The target is a DNA methyltransferase from the Terrabacteria group, possibly just one domain of it.

Target sequence: MDRALAARMLEVVQDIPPGRVATYGDVAARAGSASPRFAGWVLAHLSDETTPWHRVIRADGRLVAALREEQSRRLRTEGVPVDDGRVDLAHYRLRE

Starting antibody Fv, with VH and VL each numbered sequentially: VH: QVQLQQSGADLVRPGASVKLSCTASGFPISRYSMHWVKQRPEQGLEWIGRINGQDGSIKYAPKFQDKATLTADTSSNTAYLQLSSLTSEDTAVYYCGRQYLGISWGQGTTLTVSS VL: DIVMTQSQKLMSTSVGDRVSITCKASQIVGLHLAWYQQKPGQSPKPLIYLASVRHTGVPDRFTGSGSGTDFTLTINNVQSDDLADYFCLQYKNGPLTFGAGTKLELK

Backbone model:
Amino acid sequence: MDRALAARMLEVVQDIPPGRVATYGDVAARAGSASPRFAGWVLAHLSDETTPWHRVIRADGRLVAALREEQSRRLRTEGVPVDDGRVDLAHYRLRE
Amino acid sequence: QVQLQQSGADLVRPGASVKLSCTASGFPISRYSMHWVKQRPEQGLEWIGRINGQDGSIKYAPKFQDKATLTADTSSNTAYLQLSSLTSEDTAVYYCGRQYLGISWGQGTTLTVSS
Amino acid sequence: DIVMTQSQKLMSTSVGDRVSITCKASQIVGLHLAWYQQKPGQSPKPLIYLASVRHTGVPDRFTGSGSGTDFTLTINNVQSDDLADYFCLQYKNGPLTFGAGTKLELK
């Protein structure tokens, strides 16, 4: 496992501000990787209590089914609407 | 630059209370968990607890549940550790720390409890 | 509580040597293990997080390894500036717990 890349991916996630979201592909790209799948693995296995994993969503704007209720709750608390398990990426996706 | 500036050394009497401060610059404490630890030469480093800046939740080590109170003031970007009913066992250096991937510590505050 | 054990309390070494400081957790902590350097009168300085990732500014002669329960901090080409106490910290589960430390001194 590339721990340096994993740390960069966690850094990218940690820096997503409240009220914004990123896709797994966004996390990977900002960390210098072509692997959204590895970004998903990093969040599943290496998150800690401070990691805002709820701000990372699928490229189609859908939340992960198993986490949908908790992820929706956290996103709504931050002012990000969730409608039928979807976030409007056009409005809430991290830019720059 | 990211910094944690802790309040200066304090000398207090047994039975009193004290409130130690930790002011952050370069980041908002409202986005991170802020930790407190106690260090004594013979006892090493002991975790007191943390306050989660995002949701306000607080966790304490059981040993400190009735001794320590953690608070935070986002307007001043300052975390606080209050210690009550002080005894000589509370004489120590206290560090605050930000959890951002790992945990990075401030410069520490020396507390001396003396009769 | 997860107990962190550093079995070596004191290590004597020479400049240029390679030393390994061990840390063992009583329960699985995965990769949520950090290493700190502390000199007298100073705060703990972060060296390693995620068991093996160096903090910014930490020389590459410091390497961390291990996962799960068994962890090692290796210092290659020891310098006189490396004389310090070294602590592990697990941050997988609260309460967070520290090793008792390993003091590194020169012969």

All structures and effects on binding described here are computed, and none has been tested in the lab.

The first mutant combines VH P28T, Q54T and Y100K. VH Pro28 has no steady contact with the target, VH Gln54 hydrogen-bonds to target Arg55, and VH Tyr100 lies against target Gln14 and Asp15, hydrogen-bonding to the latter. Together the substitutions are predicted to be harmless, but no better, so the starting design remains the incumbent. The lysine keeps the Gln14 contact and forms a salt bridge with Asp15, while VH Thr54 only grazes Arg55 and Glu78. Gains and losses may cancel.

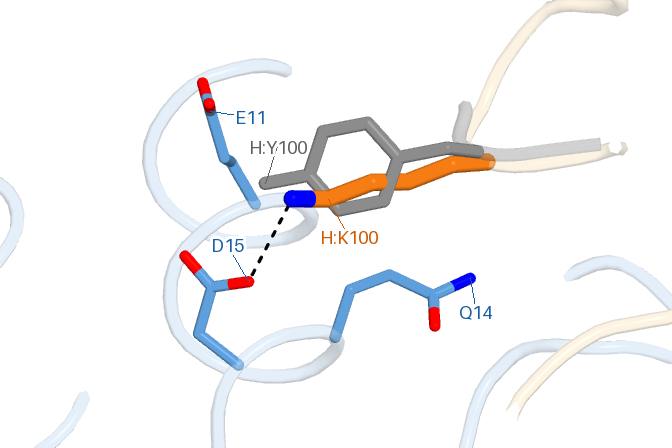
VH Y100K beside target Glu11, Gln14 and Asp15, with the old side chain gray, the new one orange and the target blue. In every panel, a dashed line is a polar contact in that particular model; the text counts only contacts that most of the models share.

Next come VH Y32W and VL Y91F, at tyrosines that only brush target Gln14 and Asp48, respectively. This mutant ranks lower. The tryptophan does pack against Gln14, and the phenylalanine stays marginal. Elsewhere VL Tyr49 gains a hydrogen bond to target Glu11 and VL Val53 loses target Arg3. These contacts do not clearly explain the drop.

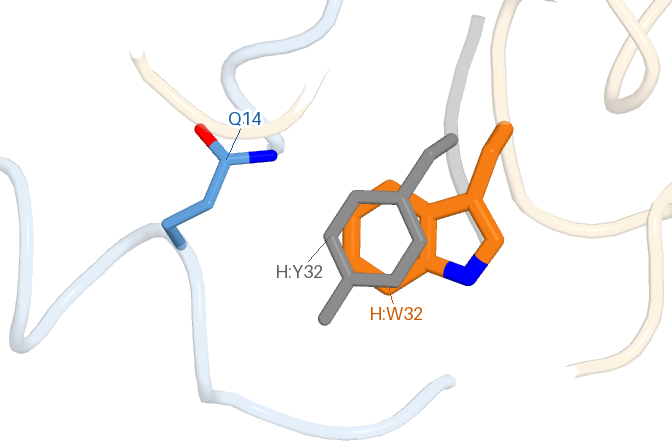
VH Y32W near target Gln14.

VH R50Y is tried with VL L31R and S52T. VH Arg50 forms a salt bridge with target Glu49, VL Leu31 rests on target Met1, Arg3 and Leu46, and VL Ser52 hydrogen-bonds to Arg3. The predicted effect is strongly negative. The antibody adopts a different pose, in which none of the new residues holds a steady contact. Losing the salt bridge and bringing a positive charge toward Arg3 are both plausible causes.

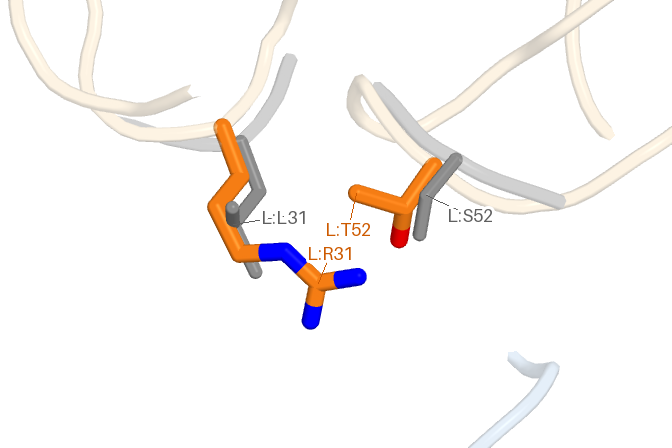
VL L31R and S52T, with the old binder laid onto the new pose and no target residue near enough to draw.

VH Q99E and VL H32W change two hydrogen-bonding residues. VH Gln99 bonds to target Asp48 and packs against Thr50, while VL His32 lies on target Leu46 and bonds to its backbone. The mutant is far inferior by the score. Its placement on the target is too uncertain to read contacts from. A glutamate could repel Asp48, and tryptophan may be too large for its site.

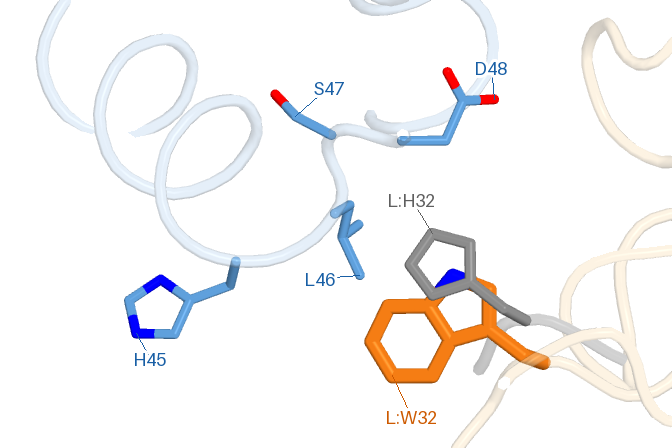
VL H32W with target His45, Leu46, Ser47 and Asp48.

VH Y32N and L101V both shrink a side chain. VH Tyr32 skims target Gln14, and VH Leu101 sits against Leu10 and Glu11 on a target helix. The pair is predicted to bind better and becomes the incumbent. Both new residues keep much the same contacts, but their neighbors shift. The VH Arg31 backbone bonds to Gln14, VH Ser33 reaches target Thr50 and VH Gln54 reaches Pro52, though some other contacts lapse. Smaller side chains may let the loops settle more closely; neither substitution can be credited alone.

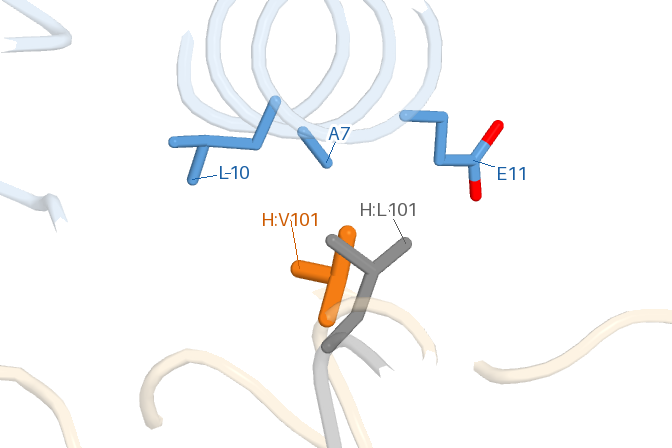
VH L101V against target Ala7, Leu10 and Glu11.

On this new background, VH Q99R and Y100K put positive charges opposite acidic residues. VH Gln99 hydrogen-bonds to target Asp48 and touches Thr50, and VH Tyr100 covers target Glu11, Gln14 and Asp15. The mutant ranks much lower. Salt bridges do form with Asp48 and Asp15, but the Thr50 contact goes, as does a bond from VH Arg31 to the Asp15 backbone. Since Y100K was tolerated earlier, suspicion falls on the long arginine, though the backgrounds differ.

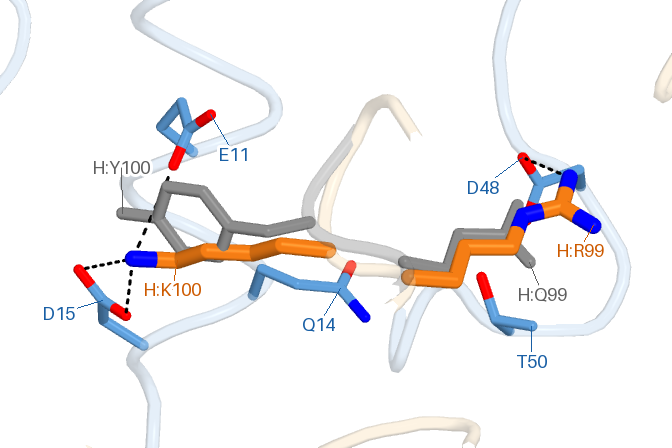
VH Y100K and Q99R with target Glu11, Gln14, Asp15, Asp48 and Thr50.

VH Y100N is paired with V101L, which restores the original leucine. The tyrosine being replaced spans target Glu11, Gln14 and Asp15, and the valine meets Leu10 and Glu11. Predicted binding is far worse. The leucine touches the same residues, but the asparagine offers only a hydrogen bond to Gln14, and VH Arg31 loses its bonds to Gln14 and Asp15. Asparagine is probably too short to cover this patch.

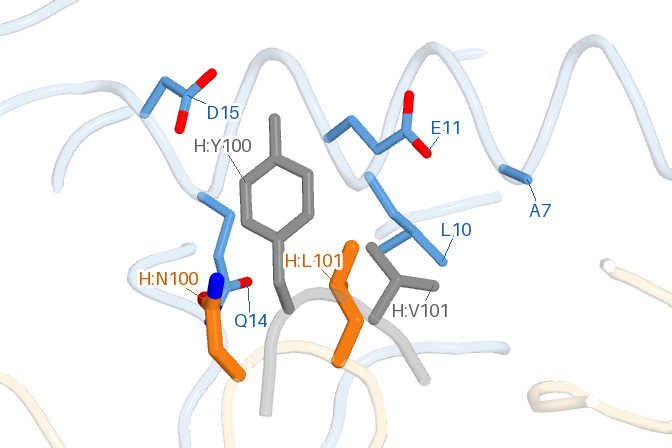
VH V101L and Y100N with target Ala7, Leu10, Glu11, Gln14 and Asp15.

The following mutant carries VH Y100F with VL Y49V and V53Y. VH Tyr100 bonds to target Asp15 through its side chain, VL Tyr49 rests on target Ala7, and VL Val53 touches Arg3 and Ala7. The combination is predicted to be very harmful. Phenylalanine packs on the helix but, lacking a hydroxyl, loses Asp15. VL Val49 falls out of contact, and VL Tyr53 trades Arg3 for Ala4. The lost hydrogen bond and the lost ring at VL 49 may both matter.

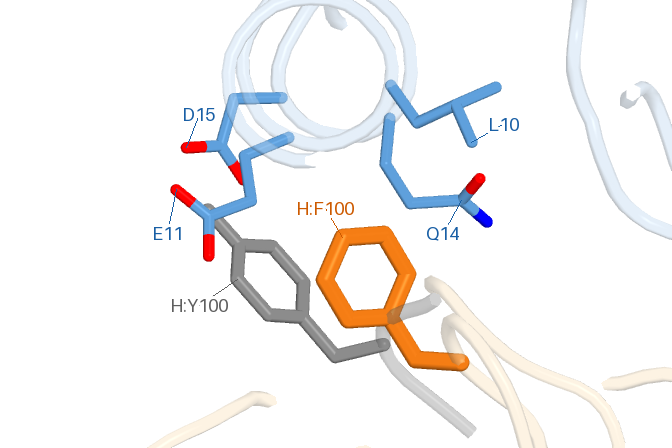
VH Y100F with target Leu10, Glu11, Gln14 and Asp15.

VL L50M and S52R alter the second light-chain loop, where VL Leu50 packs against target Ala7 and Leu10 and VL Ser52 hydrogen-bonds to target Arg3. By the score, the result is markedly inferior. The methionine contacts target Leu46 instead of Ala7 and Leu10, and the arginine hardly reaches Arg3. Repulsion between the two arginines is a reasonable explanation.

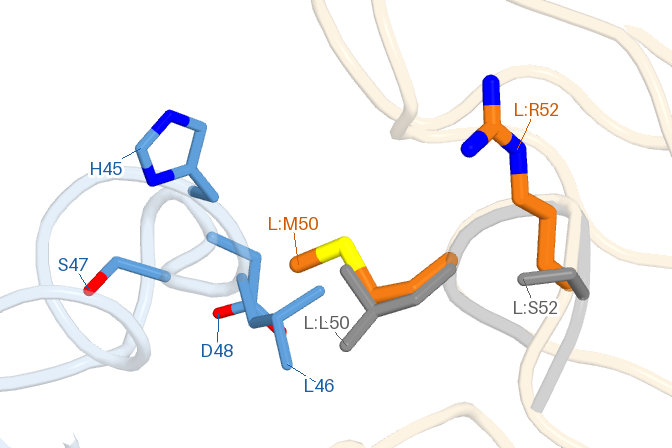
VL L50M and S52R, with the old binder laid onto the new pose, and target His45, Leu46, Ser47 and Asp48.

VH S33Y comes with VL H32Y and S52D. VH Ser33 touches target Thr50, VL His32 bonds to the target Leu46 backbone, and VL Ser52 bonds to target Arg3. The predicted effect is neutral, and the incumbent stays. VH Tyr33 bonds to the target Glu49 backbone, VL Tyr32 adds a bond to the Ser47 backbone, and the aspartate forms a salt bridge with Arg3. Lost packing on target Pro52 and Leu46 by other residues may offset this, as may the cost of stripping water from polar groups.

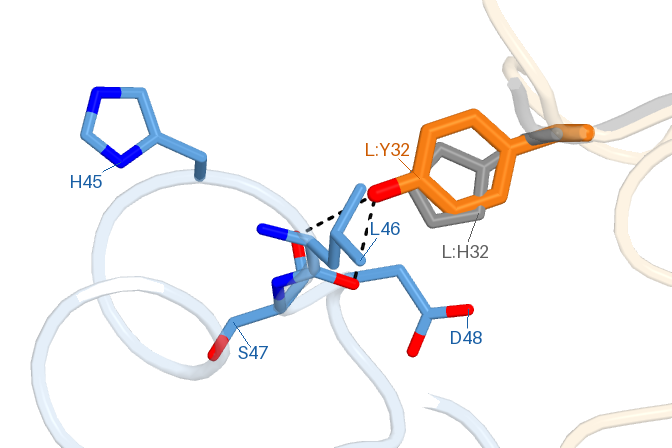
VL H32Y with target His45, Leu46, Ser47 and Asp48.

VL L31Y and L50A enlarge one leucine and trim another. VL Leu31 contacts target Arg3 and Leu46, and VL Leu50 contacts Ala7 and Leu10. This mutant is predicted to bind much worse. The tyrosine reaches further, adding target Met1 and Trp41, but the alanine leaves Ala7 and Leu10 behind. As the methionine mutant also suggested, leucine's fit against this hydrophobic stretch seems hard to replace.

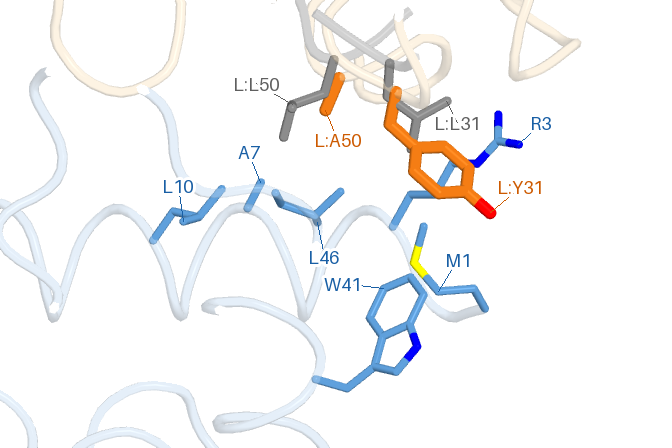
VL L31Y and L50A with target Met1, Arg3, Ala7, Leu10, Trp41 and Leu46.

Then come VH Q54E and V101K with VL A51Q. VH Gln54 touches target Pro52 and bonds to Arg55, VH Val101 packs against target Leu10 and Glu11, and VL Ala51 grazes target Arg3. The mutant ranks far below the incumbent. The glutamate pairs with Arg55, the lysine pairs with Glu11, and the glutamine bonds to Arg3. However, the glutamate also lies near the like-charged target Glu78, and the Leu10 and Pro52 contacts disappear. The new salt bridges apparently do not repay those costs.

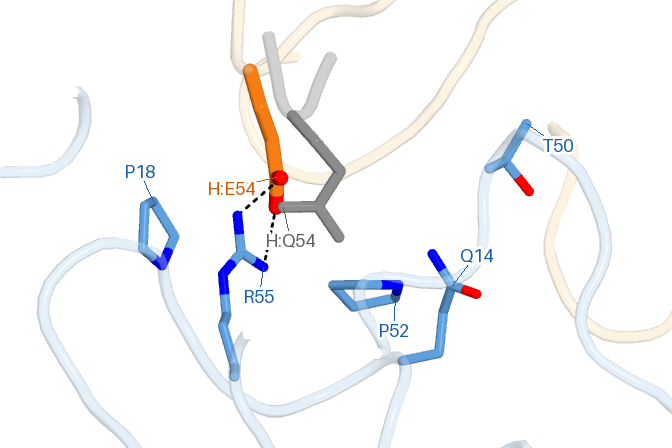
VH Q54E with target Gln14, Pro18, Thr50, Pro52 and Arg55.

VH R31F and R50K replace two arginines. VH Arg31 hydrogen-bonds to target Gln14 and the Asp15 backbone, and VH Arg50 pairs with target Glu49. The change is predicted to be harmful. Lysine preserves the salt bridge, while phenylalanine exchanges the hydrogen bonds for packing on target Pro17 and Pro18. That exchange is the more visible suspect.

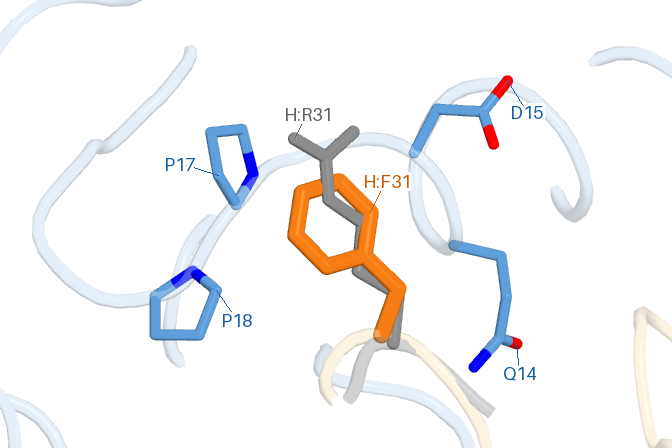
VH R31F with target Gln14, Asp15, Pro17 and Pro18.

Another mutant combines VH S33G, Q54L and K59G. VH Ser33 touches target Thr50, VH Gln54 contacts Pro52 and Arg55, and VH Lys59 forms a salt bridge with Glu49. It is superior by the score and takes over as the incumbent. The leucine packs against Thr50 and Pro52, while the glycines make little or no contact. VH Asn52 now touches Thr50 and bonds to the Glu49 backbone. Extra room and a nonpolar partner may suit this target loop better than the polar contacts given up, though the individual contributions are unresolved.

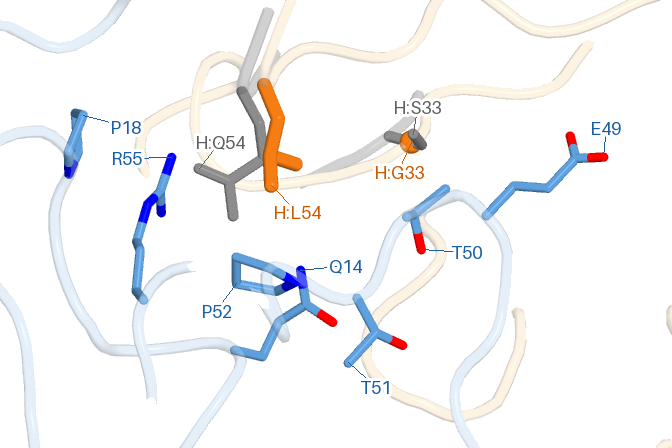
VH Q54L and S33G with target Gln14, Pro18, Glu49, Thr50, Thr51, Pro52 and Arg55.

From there, VH R31D, N52Y and Y100H are tested together. VH Arg31 contacts target Gln14 and Pro17, VH Asn52 holds the Glu49 backbone and Thr50, and VH Tyr100 spans Glu11, Gln14 and Asp15. The predicted effect is large and negative. The aspartate touches only target Pro18, the new tyrosine engages Glu49 but not Thr50, and the histidine keeps the Asp15 bond but loses Glu11. VH Leu54 also leaves target Pro52, so the close fit to that loop seems disturbed.

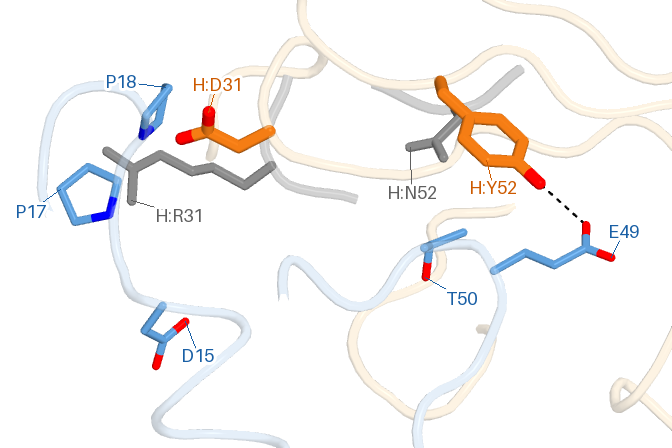
VH R31D and N52Y with target Asp15, Pro17, Pro18, Glu49 and Thr50.

VH R31T, N52Q and V101L revisit positions whose residues contact target Gln14 and Pro17, Glu49 and Thr50, and Leu10 and Glu11, respectively. This mutant ranks much lower. The threonine and glutamine scarcely touch their partners. The leucine keeps its contacts, but VL Tyr49 loses target Ala7 and Glu11. Even glutamine's small extra length over asparagine may spoil the backbone hydrogen bond.

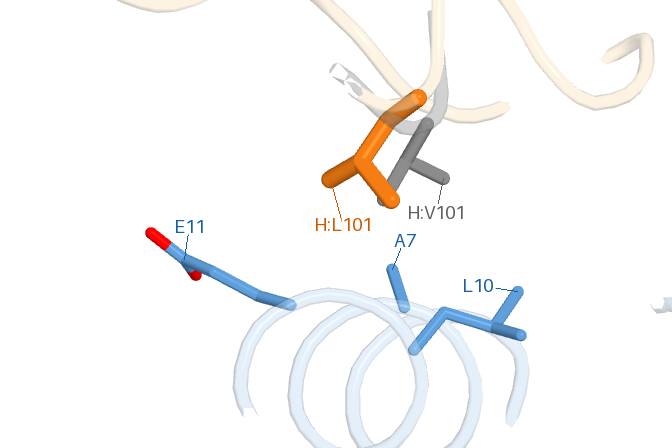
VH V101L with target Ala7, Leu10 and Glu11.

In the mutant VH G33A, M34L and Y100K, the outgoing glycine skims target Thr50, the methionine has no steady contact, and the tyrosine covers Glu11, Gln14 and Asp15. It is predicted to bind worse. The lysine again pairs with Asp15, and VH Leu34 stays off the interface. The alanine packs against Thr50 as VH Asn52 loses it, hinting that even a methyl group competes for space in this background.

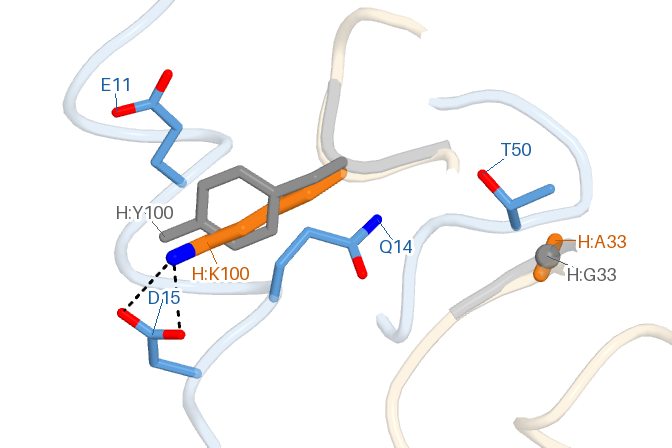
VH Y100K and G33A with target Glu11, Gln14, Asp15 and Thr50.

VH G33T and Y100R are combined with VL Y49L. VH Gly33 lies just off target Thr50, VH Tyr100 bonds to Asp15, and VL Tyr49 rests on Ala7 and bonds to Glu11. The mutant is inferior by the score. The threonine reaches Thr50 and the arginine pairs with Asp15, but VH Asn52 loses its bond to the target Glu49 backbone. Leucine at VL 49, like valine before it, makes no steady contact, probably for lack of reach.

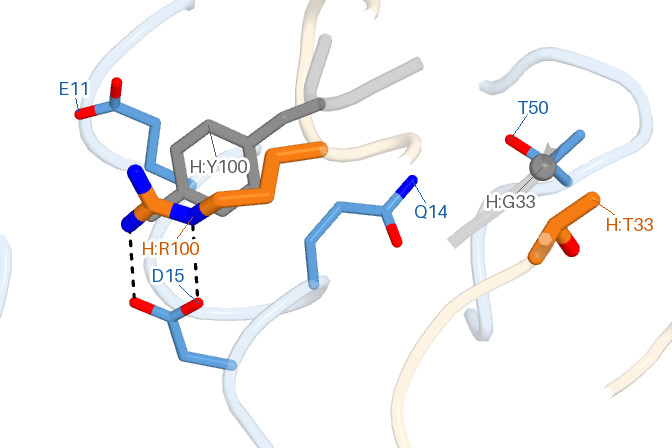
VH Y100R and G33T with target Glu11, Gln14, Asp15 and Thr50.

The best design overall carries VH Y32N, S33G, Q54L, K59G and L101V, with VL unchanged. It ranks far above the start, and its interface is modeled with confidence.

Final sequence: VH: QVQLQQSGADLVRPGASVKLSCTASGFPISRNGMHWVKQRPEQGLEWIGRINGLDGSIGYAPKFQDKATLTADTSSNTAYLQLSSLTSEDTAVYYCGRQYVGISWGQGTTLTVSS VL: DIVMTQSQKLMSTSVGDRVSITCKASQIVGLHLAWYQQKPGQSPKPLIYLASVRHTGVPDRFTGSGSGTDFTLTINNVQSDDLADYFCLQYKNGPLTFGAGTKLELK

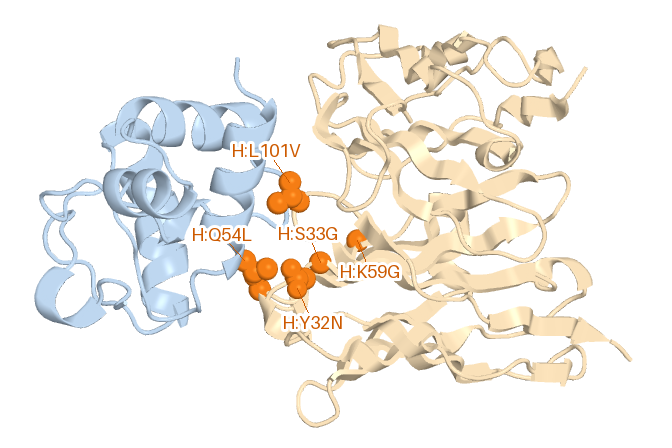
The whole final complex, with the target pale blue, the binder pale orange and side chains that differ from the start as orange spheres.

Because the substitutions came in groups, the lessons for single positions are inferences. Along the target helix from Arg3 to Asp15, the predictions favor nonpolar packing backed by hydrogen bonds. That means a compact valine at VH 101 against Leu10 and Glu11, leucine at VL 50 and valine at VL 53 against Ala7, and tyrosines at VL 49 and VH 100 to reach Glu11 and Asp15. Lysine at VH 100 is at best tolerated. Arg31 is preferred in VH beside target Gln14 and Pro17, while target Arg3 accepts serine or aspartate at VL 52.

From target Leu46 to Pro52, the predictions favor leucine at VL 31, histidine or tyrosine at VL 32, neutral glutamine at VH 99 for Asp48, and a positive charge at VH 50 for Glu49. Asparagine at VH 52 and leucine at VH 54 fit the loop around Thr50, apparently helped by glycine at VH 33. They disfavor positive charges near target Arg3, short replacements for the contacting tyrosines, and salt bridges gained at the expense of close packing.